Reading side-chain changes in a minibinder for a HEPN domain

The target is a HEPN domain-containing protein, or possibly one domain of it. The site of interest combines helices and loops, with aromatic and aliphatic side chains lying among charged ones.

Target sequence: MMRRYRDWLRQAKRKLESAKWDLKGKFYEDACFSSQQAAELAAKAFLERRGMAEIGYSIFFLLSRVQDIPEDLLEKAKVLDRYYILTRYPNGFDRGAPMDYFEEKTAKEAIKFAENIIGFIAREIE

Starting binder, 65 residues: DREEAIRIVEEMVDVVQEAGLTDPEAHPAAWQRLEELAGRLLGRNPEDPEAVKREFEEFKRELSQ

Computed backbone of the complex, before any changes:
Amino acid sequence: MMRRYRDWLRQAKRKLESAKWDLKGKFYEDACFSSQQAAELAAKAFLERRGMAEIGYSIFFLLSRVQDIPEDLLEKAKVLDRYYILTRYPNGFDRGAPMDYFEEKTAKEAIKFAENIIGFIAREIE
Amino acid sequence: DREEAIRIVEEMVDVVQEAGLTDPEAHPAAWQRLEELAGRLLGRNPEDPEAVKREFEEFKRELSQ
Repeated sequence: MMRRYRDWLRQAKRKLESAKWDLKGKFYEDACFSSQQAAELAAKAFLERRGMAEIGYSIFFLLSRVQDIPEDLLEKAKVLDRYYILTRYPNGFDRGAPMDYFEEKTAKEAIKFAENIIGFIAREIE
Repeated sequence: DREEAIRIVEEMVDVVQEAGLTDPEAHPAAWQRLEELAGRLLGRNPEDPEAVKREFEEFKRELSQ
């Protein structure tokens, strides 16, 4: 039996720790992106363990292929999916406007959602 | 207005995922369009969100067909 899913889950947990360090450093867009990447890796590990194709970036799509996923986790996955695109456009200089859509609260939420998703998956396949 | 641009991009991602078009390699045209619209809204020289929103509404209509 292939053990690739265990390596991906380990990488997911490491990526989540990277997101927590980004939060501490006040790199909020990076924390959001790393959270999305962490949950994506975990979702792919989940599908790999079940012998299913693990294609695409979308945590929501990957998880929705599995029966009995809690709906609240699917909603969290939708939020994280947005960061696959949005973090390509960080806050930057913003021409002096106070438009910081990647804030501490945004990063904390992303990390919490990734923790919930990874925790669920780890309980299911570890 | 950057807030409005962000809201439109958020909706675009939601629509693409709800349509099941979440693999860029399997749906390159849809993803090329999404990335073009997102770049026009949030890129270096952002366009008027209202103009891009009309093109997004056309994209959304095409996905539902």

All structures here, and all verdicts on whether binding rises, falls or holds, are computed rather than measured. Each mutant carries changes to the binder and is compared with the parent sequence, the best design up to that point. The starting binder has no reliably predicted position on the target.

Problem 1. Suppose V9A, E10F and E35A were present. Would the design become a poorer binder?

Solution. Yes, a poorer one is predicted. The mutant trims Val9 in helix 1 and removes negative charges from helices 1 and 2. Neither design can be placed on the target with confidence, so contacts offer no explanation.

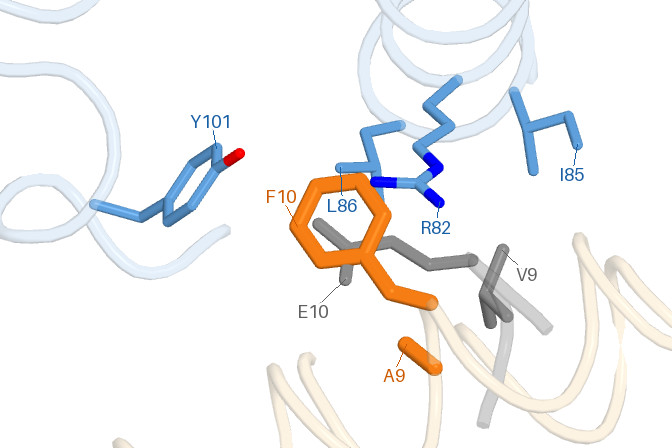
E10F and V9A near target Arg82, Ile85, Leu86 and Tyr101, with old side chains gray, new ones orange and target residues blue. Each close-up shows one of several predicted models, with close polar atoms joined by dashes; the text goes by what most predictions agree on, which may be fewer bonds.

Problem 2. Could you say whether V13W, L34F and E35F are favourable for binding?

Solution. They are predicted to be unfavourable. Large aromatic rings enter both helices, but the added hydrophobic surface brings no settled binding mode, and the parent sequence stays.

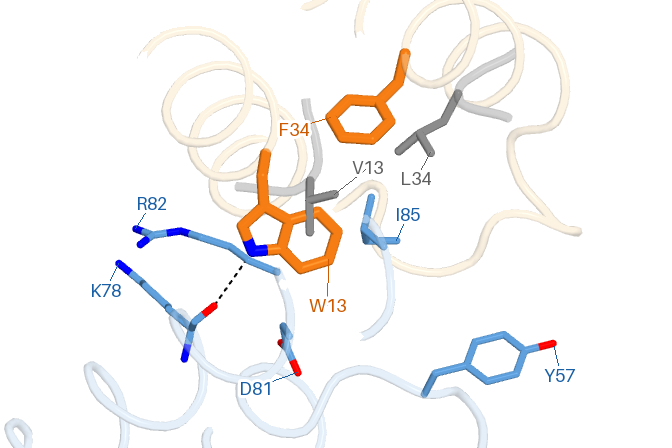
V13W and L34F with target Tyr57, Lys78, Asp81, Arg82 and Ile85.

Problem 3. What is the expected binding outcome of R2K, E10Y and D23N?

Solution. Binding is expected to stay about the same. Helix 1 trades one basic residue for another and an acid for a ring, while a loop loses a charge. Placement remains uncertain, and the changes are dropped.

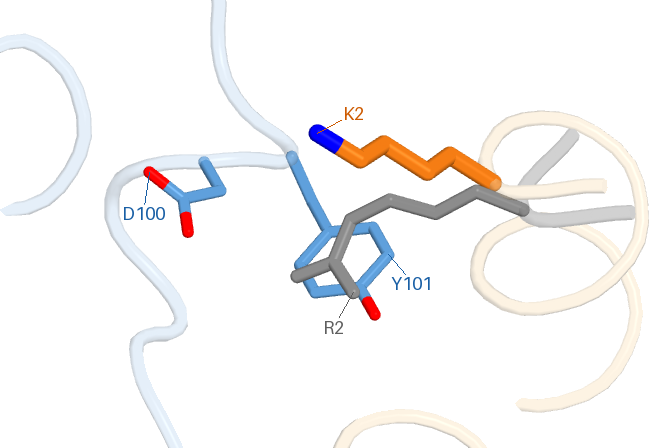
R2K near target Asp100 and Tyr101, with the old binder laid onto the new pose.

Problem 4. Do Q17W and G39V weaken or strengthen binding?

Solution. They weaken predicted binding. An indole replaces an amide in helix 1, and helix 2 gains a branched side chain. Without a dependable structure, the cause is unknown.

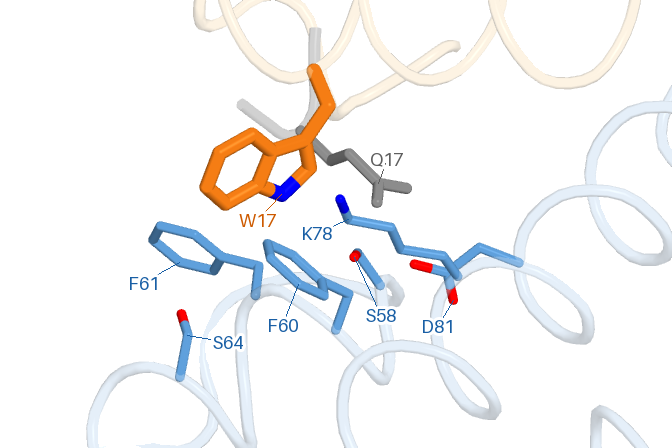
Q17W with target Ser58, Phe60, Phe61, Lys78 and Asp81.

Problem 5. Characterise the binding outcome of R2W, V9E and E10P.

Solution. Predicted binding is impaired. All three changes lie in helix 1, which proline may disturb because it cannot donate a backbone hydrogen bond. There are no trustworthy contacts to check.

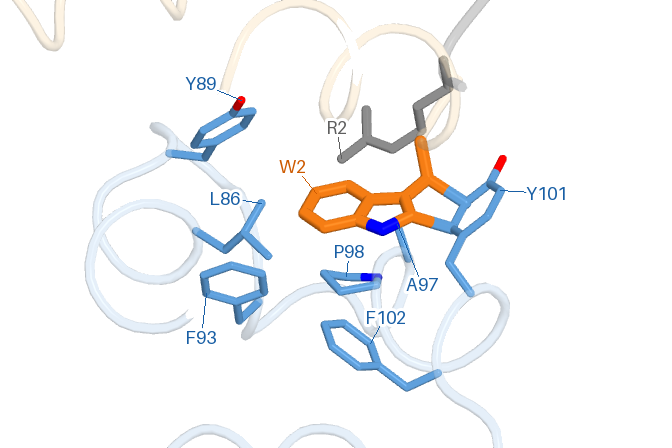
R2W with target Leu86, Tyr89, Phe93 and Tyr101.

Problem 6. Suppose E10S, L21I and P28V were present. Would the design become a poorer binder?

Solution. No, a far better one is predicted, and it now has a defined position. Ser10 in helix 1 grazes target Arg82, Leu86 and Tyr101, loop residue Ile21 brushes target Phe61, and Val28 in helix 2 rests against target Tyr57. Replacing proline may steady that helix, though no change is tested alone. All three enter the parent sequence.

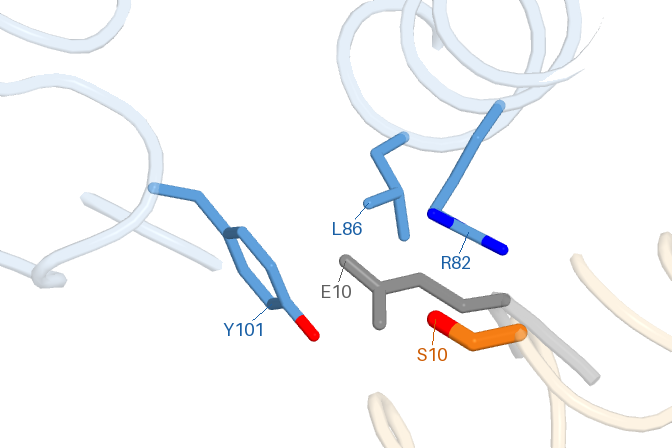
E10S with target Arg82, Leu86 and Tyr101.

Problem 7. Are E3I, L34R and R44N favourable for binding?

Solution. No, they are predicted to be highly unfavourable, and the binder's position becomes uncertain again. Binder Glu3 and Arg44 have no consistent target contact, whereas Leu34 in helix 2 lies against target Ile85. A charge at that hydrophobic contact is the likeliest culprit.

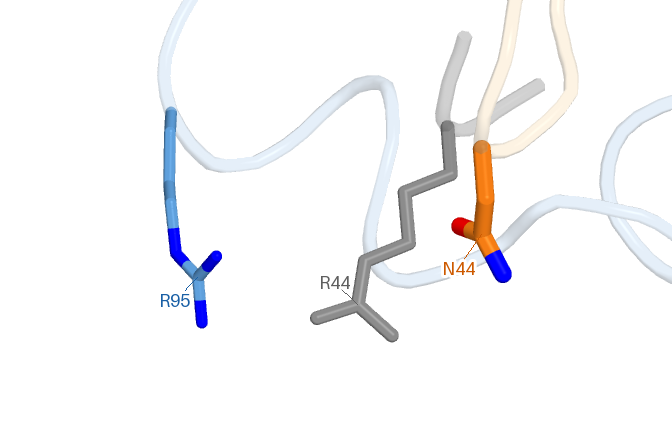
R44N near target Arg95.

Problem 8. What is the expected binding outcome of I6W, D23Y and G39Y?

Solution. Diminished binding is expected. In helix 1, Trp6 keeps target Leu86 and Tyr101 and exchanges Met99 for Pro98 and Phe102. Binder Tyr23 only skims target Phe61, as the aspartate does, and Tyr39 sits more firmly than glycine against target Tyr89. Binder Val13, however, loses target Ile85. The larger rings may shift the fit even as they make contacts of their own.

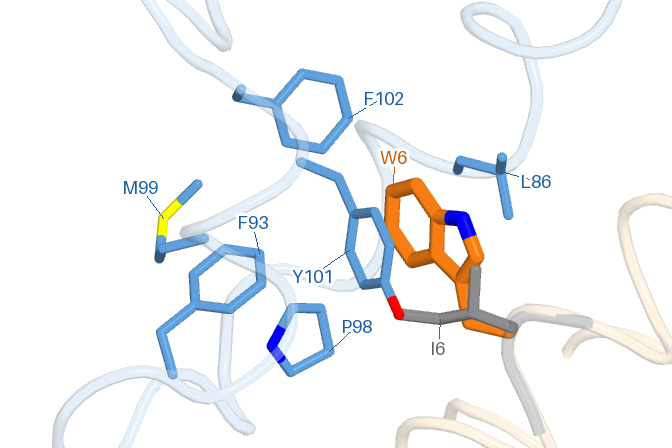
I6W with target Leu86, Pro98, Met99, Tyr101 and Phe102.

Problem 9. Do I6T and W31Y weaken or strengthen binding?

Solution. They greatly weaken predicted binding. Trp31 in helix 2 spans target Tyr57, Ser58, Asp81, Tyr84 and Ile85, while tyrosine retains only Ser58. Binder Thr6 loses target Met99, and binder His27 loses its hydrogen bonds to the target backbone at Tyr57 and Ser58. The smaller ring probably cannot fill the indole's space.

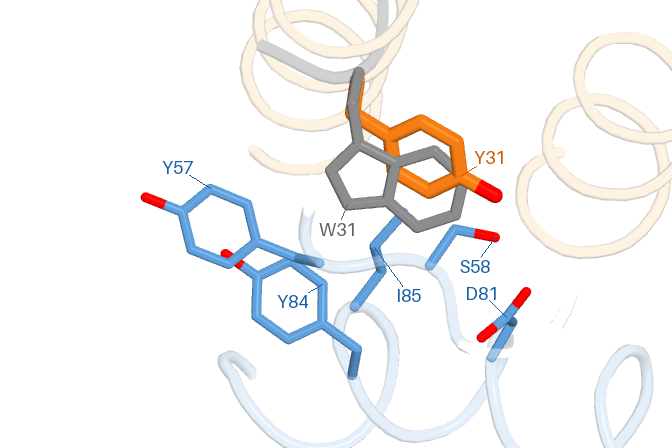
W31Y with target Tyr57, Ser58, Asp81, Tyr84 and Ile85.

Problem 10. Characterise the binding outcome of P24R, H27Y and W31N.

Solution. Predicted binding is severely impaired, with no dependable placement. In the parent sequence, Pro24 nestles against target Ile55 and Phe61, His27 bonds to the target backbone, and Trp31 supplies a broad nonpolar face. Altering all three probably dismantles much of helix 2's contact surface.

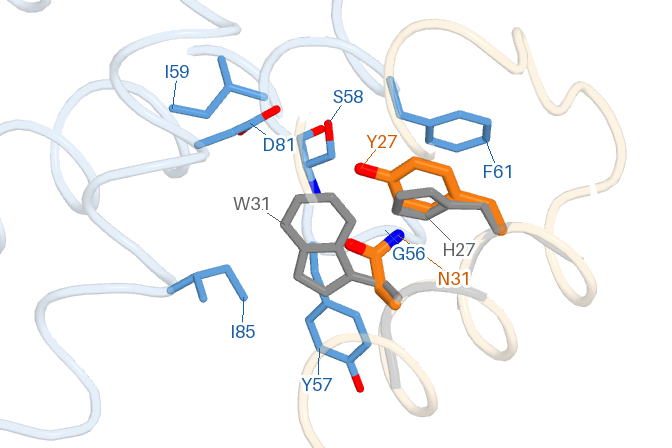
H27Y and W31N laid onto the earlier design's pose, with target Tyr57, Ser58, Phe61, Asp81 and Ile85.

Problem 11. Suppose I6F and W31Y were present. Would the design become a poorer binder?

Solution. Yes, a poorer one is predicted. Binder Tyr31 keeps target Tyr57, Ser58 and Ile85 but misses Asp81 and Tyr84, while Phe6 exchanges target Tyr101 for Phe102. The setback is smaller than with I6T and W31Y, suggesting that, alongside Tyr31, position 6 prefers a hydrophobic ring to a small polar group.

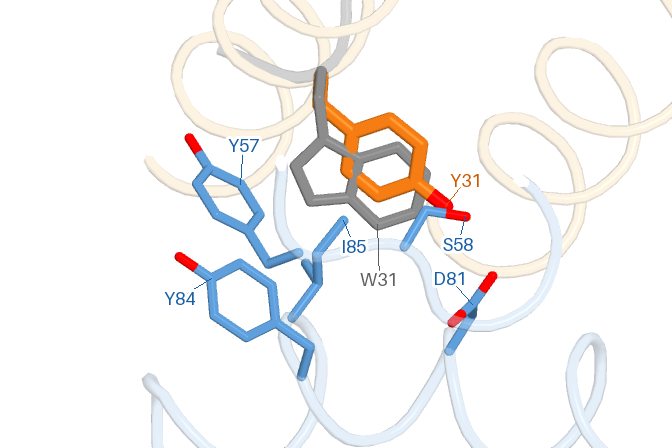
W31Y beside target Tyr57, Ser58, Asp81, Tyr84 and Ile85.

Problem 12. Could you say whether S10F, Q17D and H27K are favourable for binding?

Solution. They are predicted to be unfavourable. Gln17 in helix 1 hydrogen-bonds to target Asp81 and the backbone of Lys78. Aspartate bonds to target Ser58 instead and sets a negative charge beside Asp81. Binder Lys27 still meets target Phe61 but lacks histidine's backbone bonds. Repulsion and lost bonds plausibly outweigh Phe10's fuller contact with target Arg82, Tyr83, Leu86 and Tyr101.

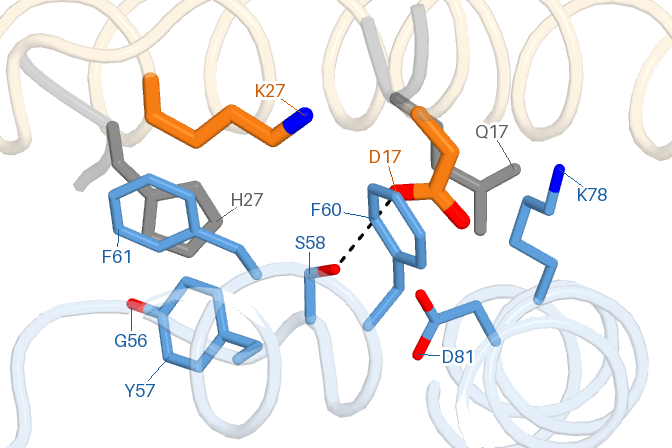
Q17D and H27K with target Tyr57, Ser58, Phe61, Lys78 and Asp81.

Problem 13. What is the expected binding outcome of H27K, E35A and G39A?

Solution. Greatly diminished binding is expected, and the binder cannot be positioned reliably. Glu35 in helix 2 forms a salt bridge with target Arg88 and a hydrogen bond with Tyr84, neither of which alanine's methyl can make. Losing these along with His27's bonds probably matters more than replacing Gly39, which only grazes target Tyr89.

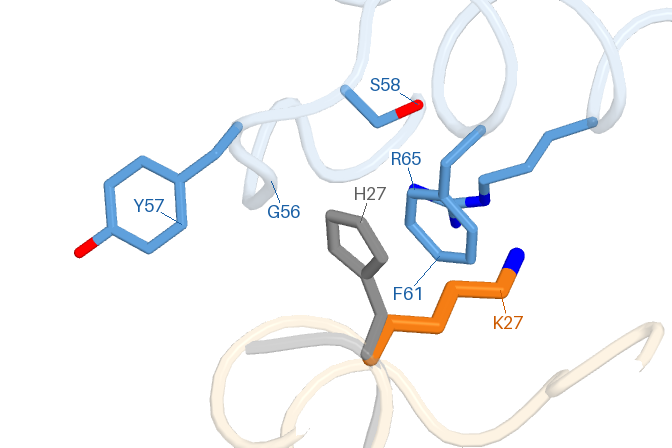
H27K laid onto the earlier design's pose, with target Gly56, Tyr57, Ser58, Phe61 and Arg65.

Problem 14. Do I21M, D23N and A38K weaken or strengthen binding?

Solution. They sharply weaken predicted binding. Both loop positions keep their faint contact with target Phe61. In helix 2, Ala38 sits against target Tyr89, whereas lysine reaches to the target backbone at Ile85 and Arg88. Despite these new hydrogen bonds, the long side chain may unsettle a close fit, since binder Glu35 loses its backbone hydrogen bond to Tyr89.

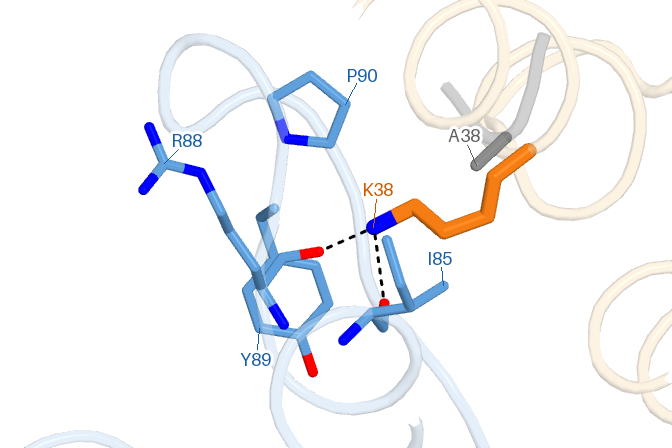
A38K with target Ile85, Arg88, Tyr89 and Pro90.

Problem 15. Characterise the binding outcome of Q17N and G39N.

Solution. Predicted binding improves. Binder Asn17 gives up target Lys78 but keeps Phe60 and hydrogen-bonds to Ser58 and Asp81, without aspartate's charge. Asn39 in helix 2 adds a hydrogen bond to target Tyr89, and binder Arg2 reaches the target backbone at Tyr89 and Pro90. These gains may outweigh binder His27's lost bond to target Tyr57. Both changes are carried forward.

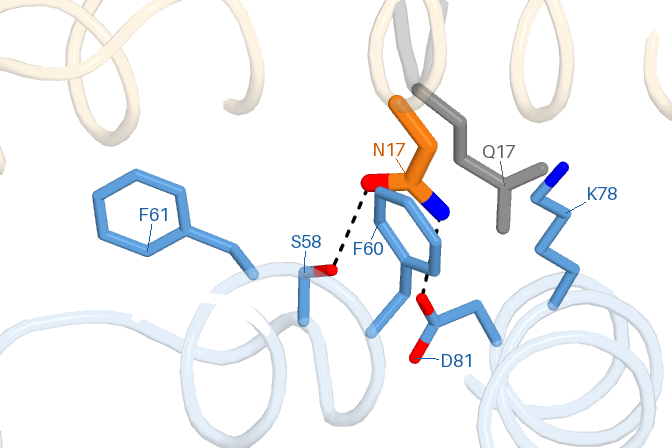
Q17N with target Ser58, Phe60, Phe61, Lys78 and Asp81.

Problem 16. Suppose S10E, N17Q and H27Q were present. Would the design become a poorer binder?

Solution. No, a better one is predicted. Binder Glu10 stays against target Arg82 and adds a hydrogen bond to Tyr101. Gln17 trades target Ser58 for the Lys78 backbone while keeping Asp81. His27 by now only leans on target Phe61, whereas glutamine also bonds to Ser64 and Arg65. The added polar contacts may explain the gain. All three changes are kept, returning positions 10 and 17 to their starting residues.

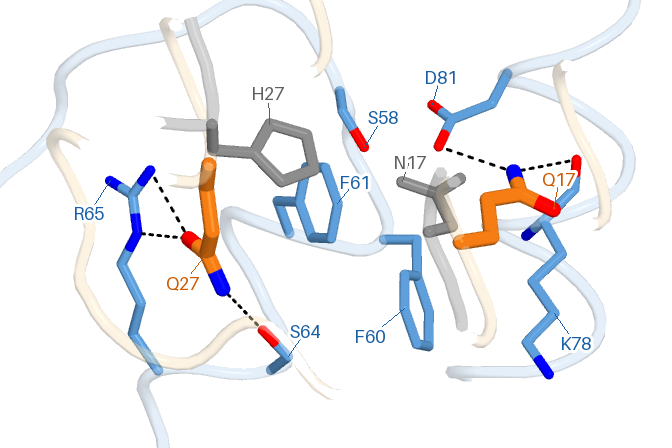
N17Q and H27Q with target Phe61, Ser64, Arg65, Lys78 and Asp81.

Problem 17. Are Q17Y, Q27M and A38W favourable for binding?

Solution. No, they are predicted to be highly unfavourable, leaving no clear binding mode. The binder loses the hydrogen-bonding amides of Gln17 and Gln27, and tryptophan may crowd the spot where Ala38 lightly meets target Ile85 and Tyr89. Their separate effects are unknown.

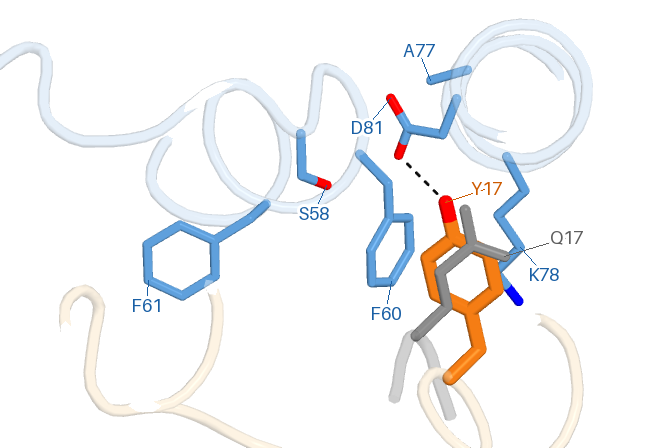
Q17Y with target Ser58, Phe60, Phe61, Lys78 and Asp81.

Problem 18. What is the expected binding outcome of E18D and G43W?

Solution. Essentially unchanged binding is expected. Asp18 in helix 1 preserves the salt bridge with target Lys78. In the binder loop, Gly43 grazes target Tyr89 while tryptophan lies against Pro90, with no evident net benefit. The parent sequence stays.

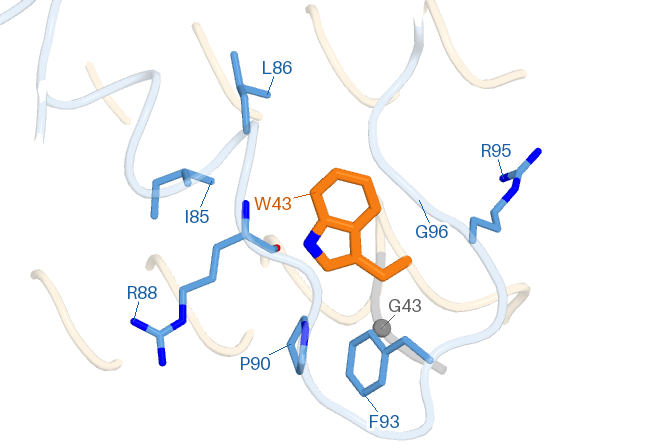
G43W with target Arg88, Pro90, Phe93 and Arg95.

Problem 19. Do V13Q, I21M and G43V weaken or strengthen binding?

Solution. They greatly weaken predicted binding. Val13 in helix 1 just reaches target Ile85. Glutamine instead presses against target Asp81 and Arg82 and bonds to the Lys78 backbone, while binder Gln17 loses that bond, suggesting competition. In the loops, Met21 meets target Phe61 more fully and Val43 skims target Tyr89 and Pro90. I21M also appears in an earlier large setback, so it may share the blame.

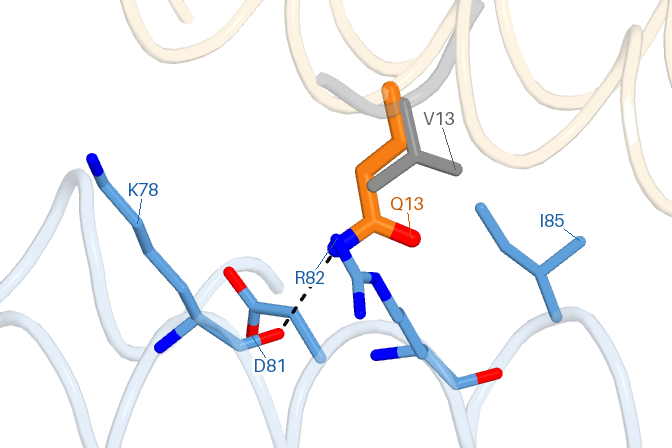
V13Q with target Lys78, Asp81, Arg82 and Ile85.

The best design overall is the mutant from Problem 16, predicted to bind far better than the start and with a confidently modelled interface. Its net changes are L21I, H27Q, P28V and G39N.

Final sequence: DREEAIRIVEEMVDVVQEAGITDPEAQVAAWQRLEELANRLLGRNPEDPEAVKREFEEFKRELSQ

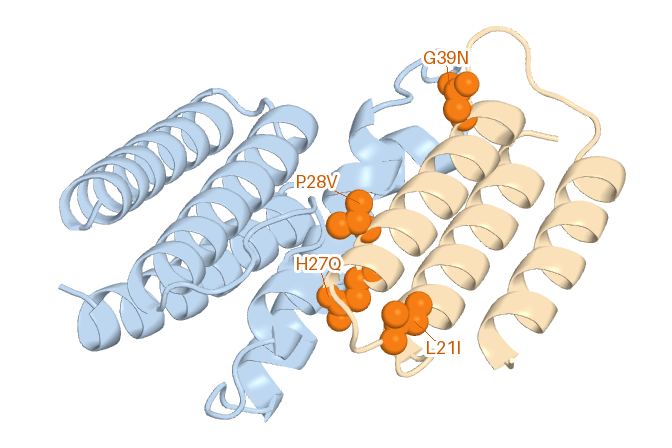
The final complex, with the target pale blue, the binder pale orange and side chains that differ from the start as orange spheres.

The predictions favour two binder helices that combine hydrophobic contact with well-matched polar groups. On helix 1, they favour a neutral amide at position 17 facing target Asp81, and an acid at 18 for target Lys78. In the final model, binder Asp14 also pairs with target Arg82, Glu10 bonds to target Tyr101, and Val16 meets target Phe61.

On helix 2, they favour Pro24 and Val28 against target Ile55, Gln27 for target Ser64 and Arg65, and the broad ring of Trp31 reaching from target Ser58 to Ile85. Further along, they favour a hydrophobic residue at 34, Glu35 for target Tyr84 and Arg88, a small residue at 38, and Asn39 and Leu42 beside target Tyr89.

Because the changes come in groups, these preferences are inferences. On that footing, the predictions argue against a smaller side chain at binder position 31, an acid or large ring at 17, lysine at 27, arginine at 34, loss of the acid at 35, and added bulk at 13 or 38.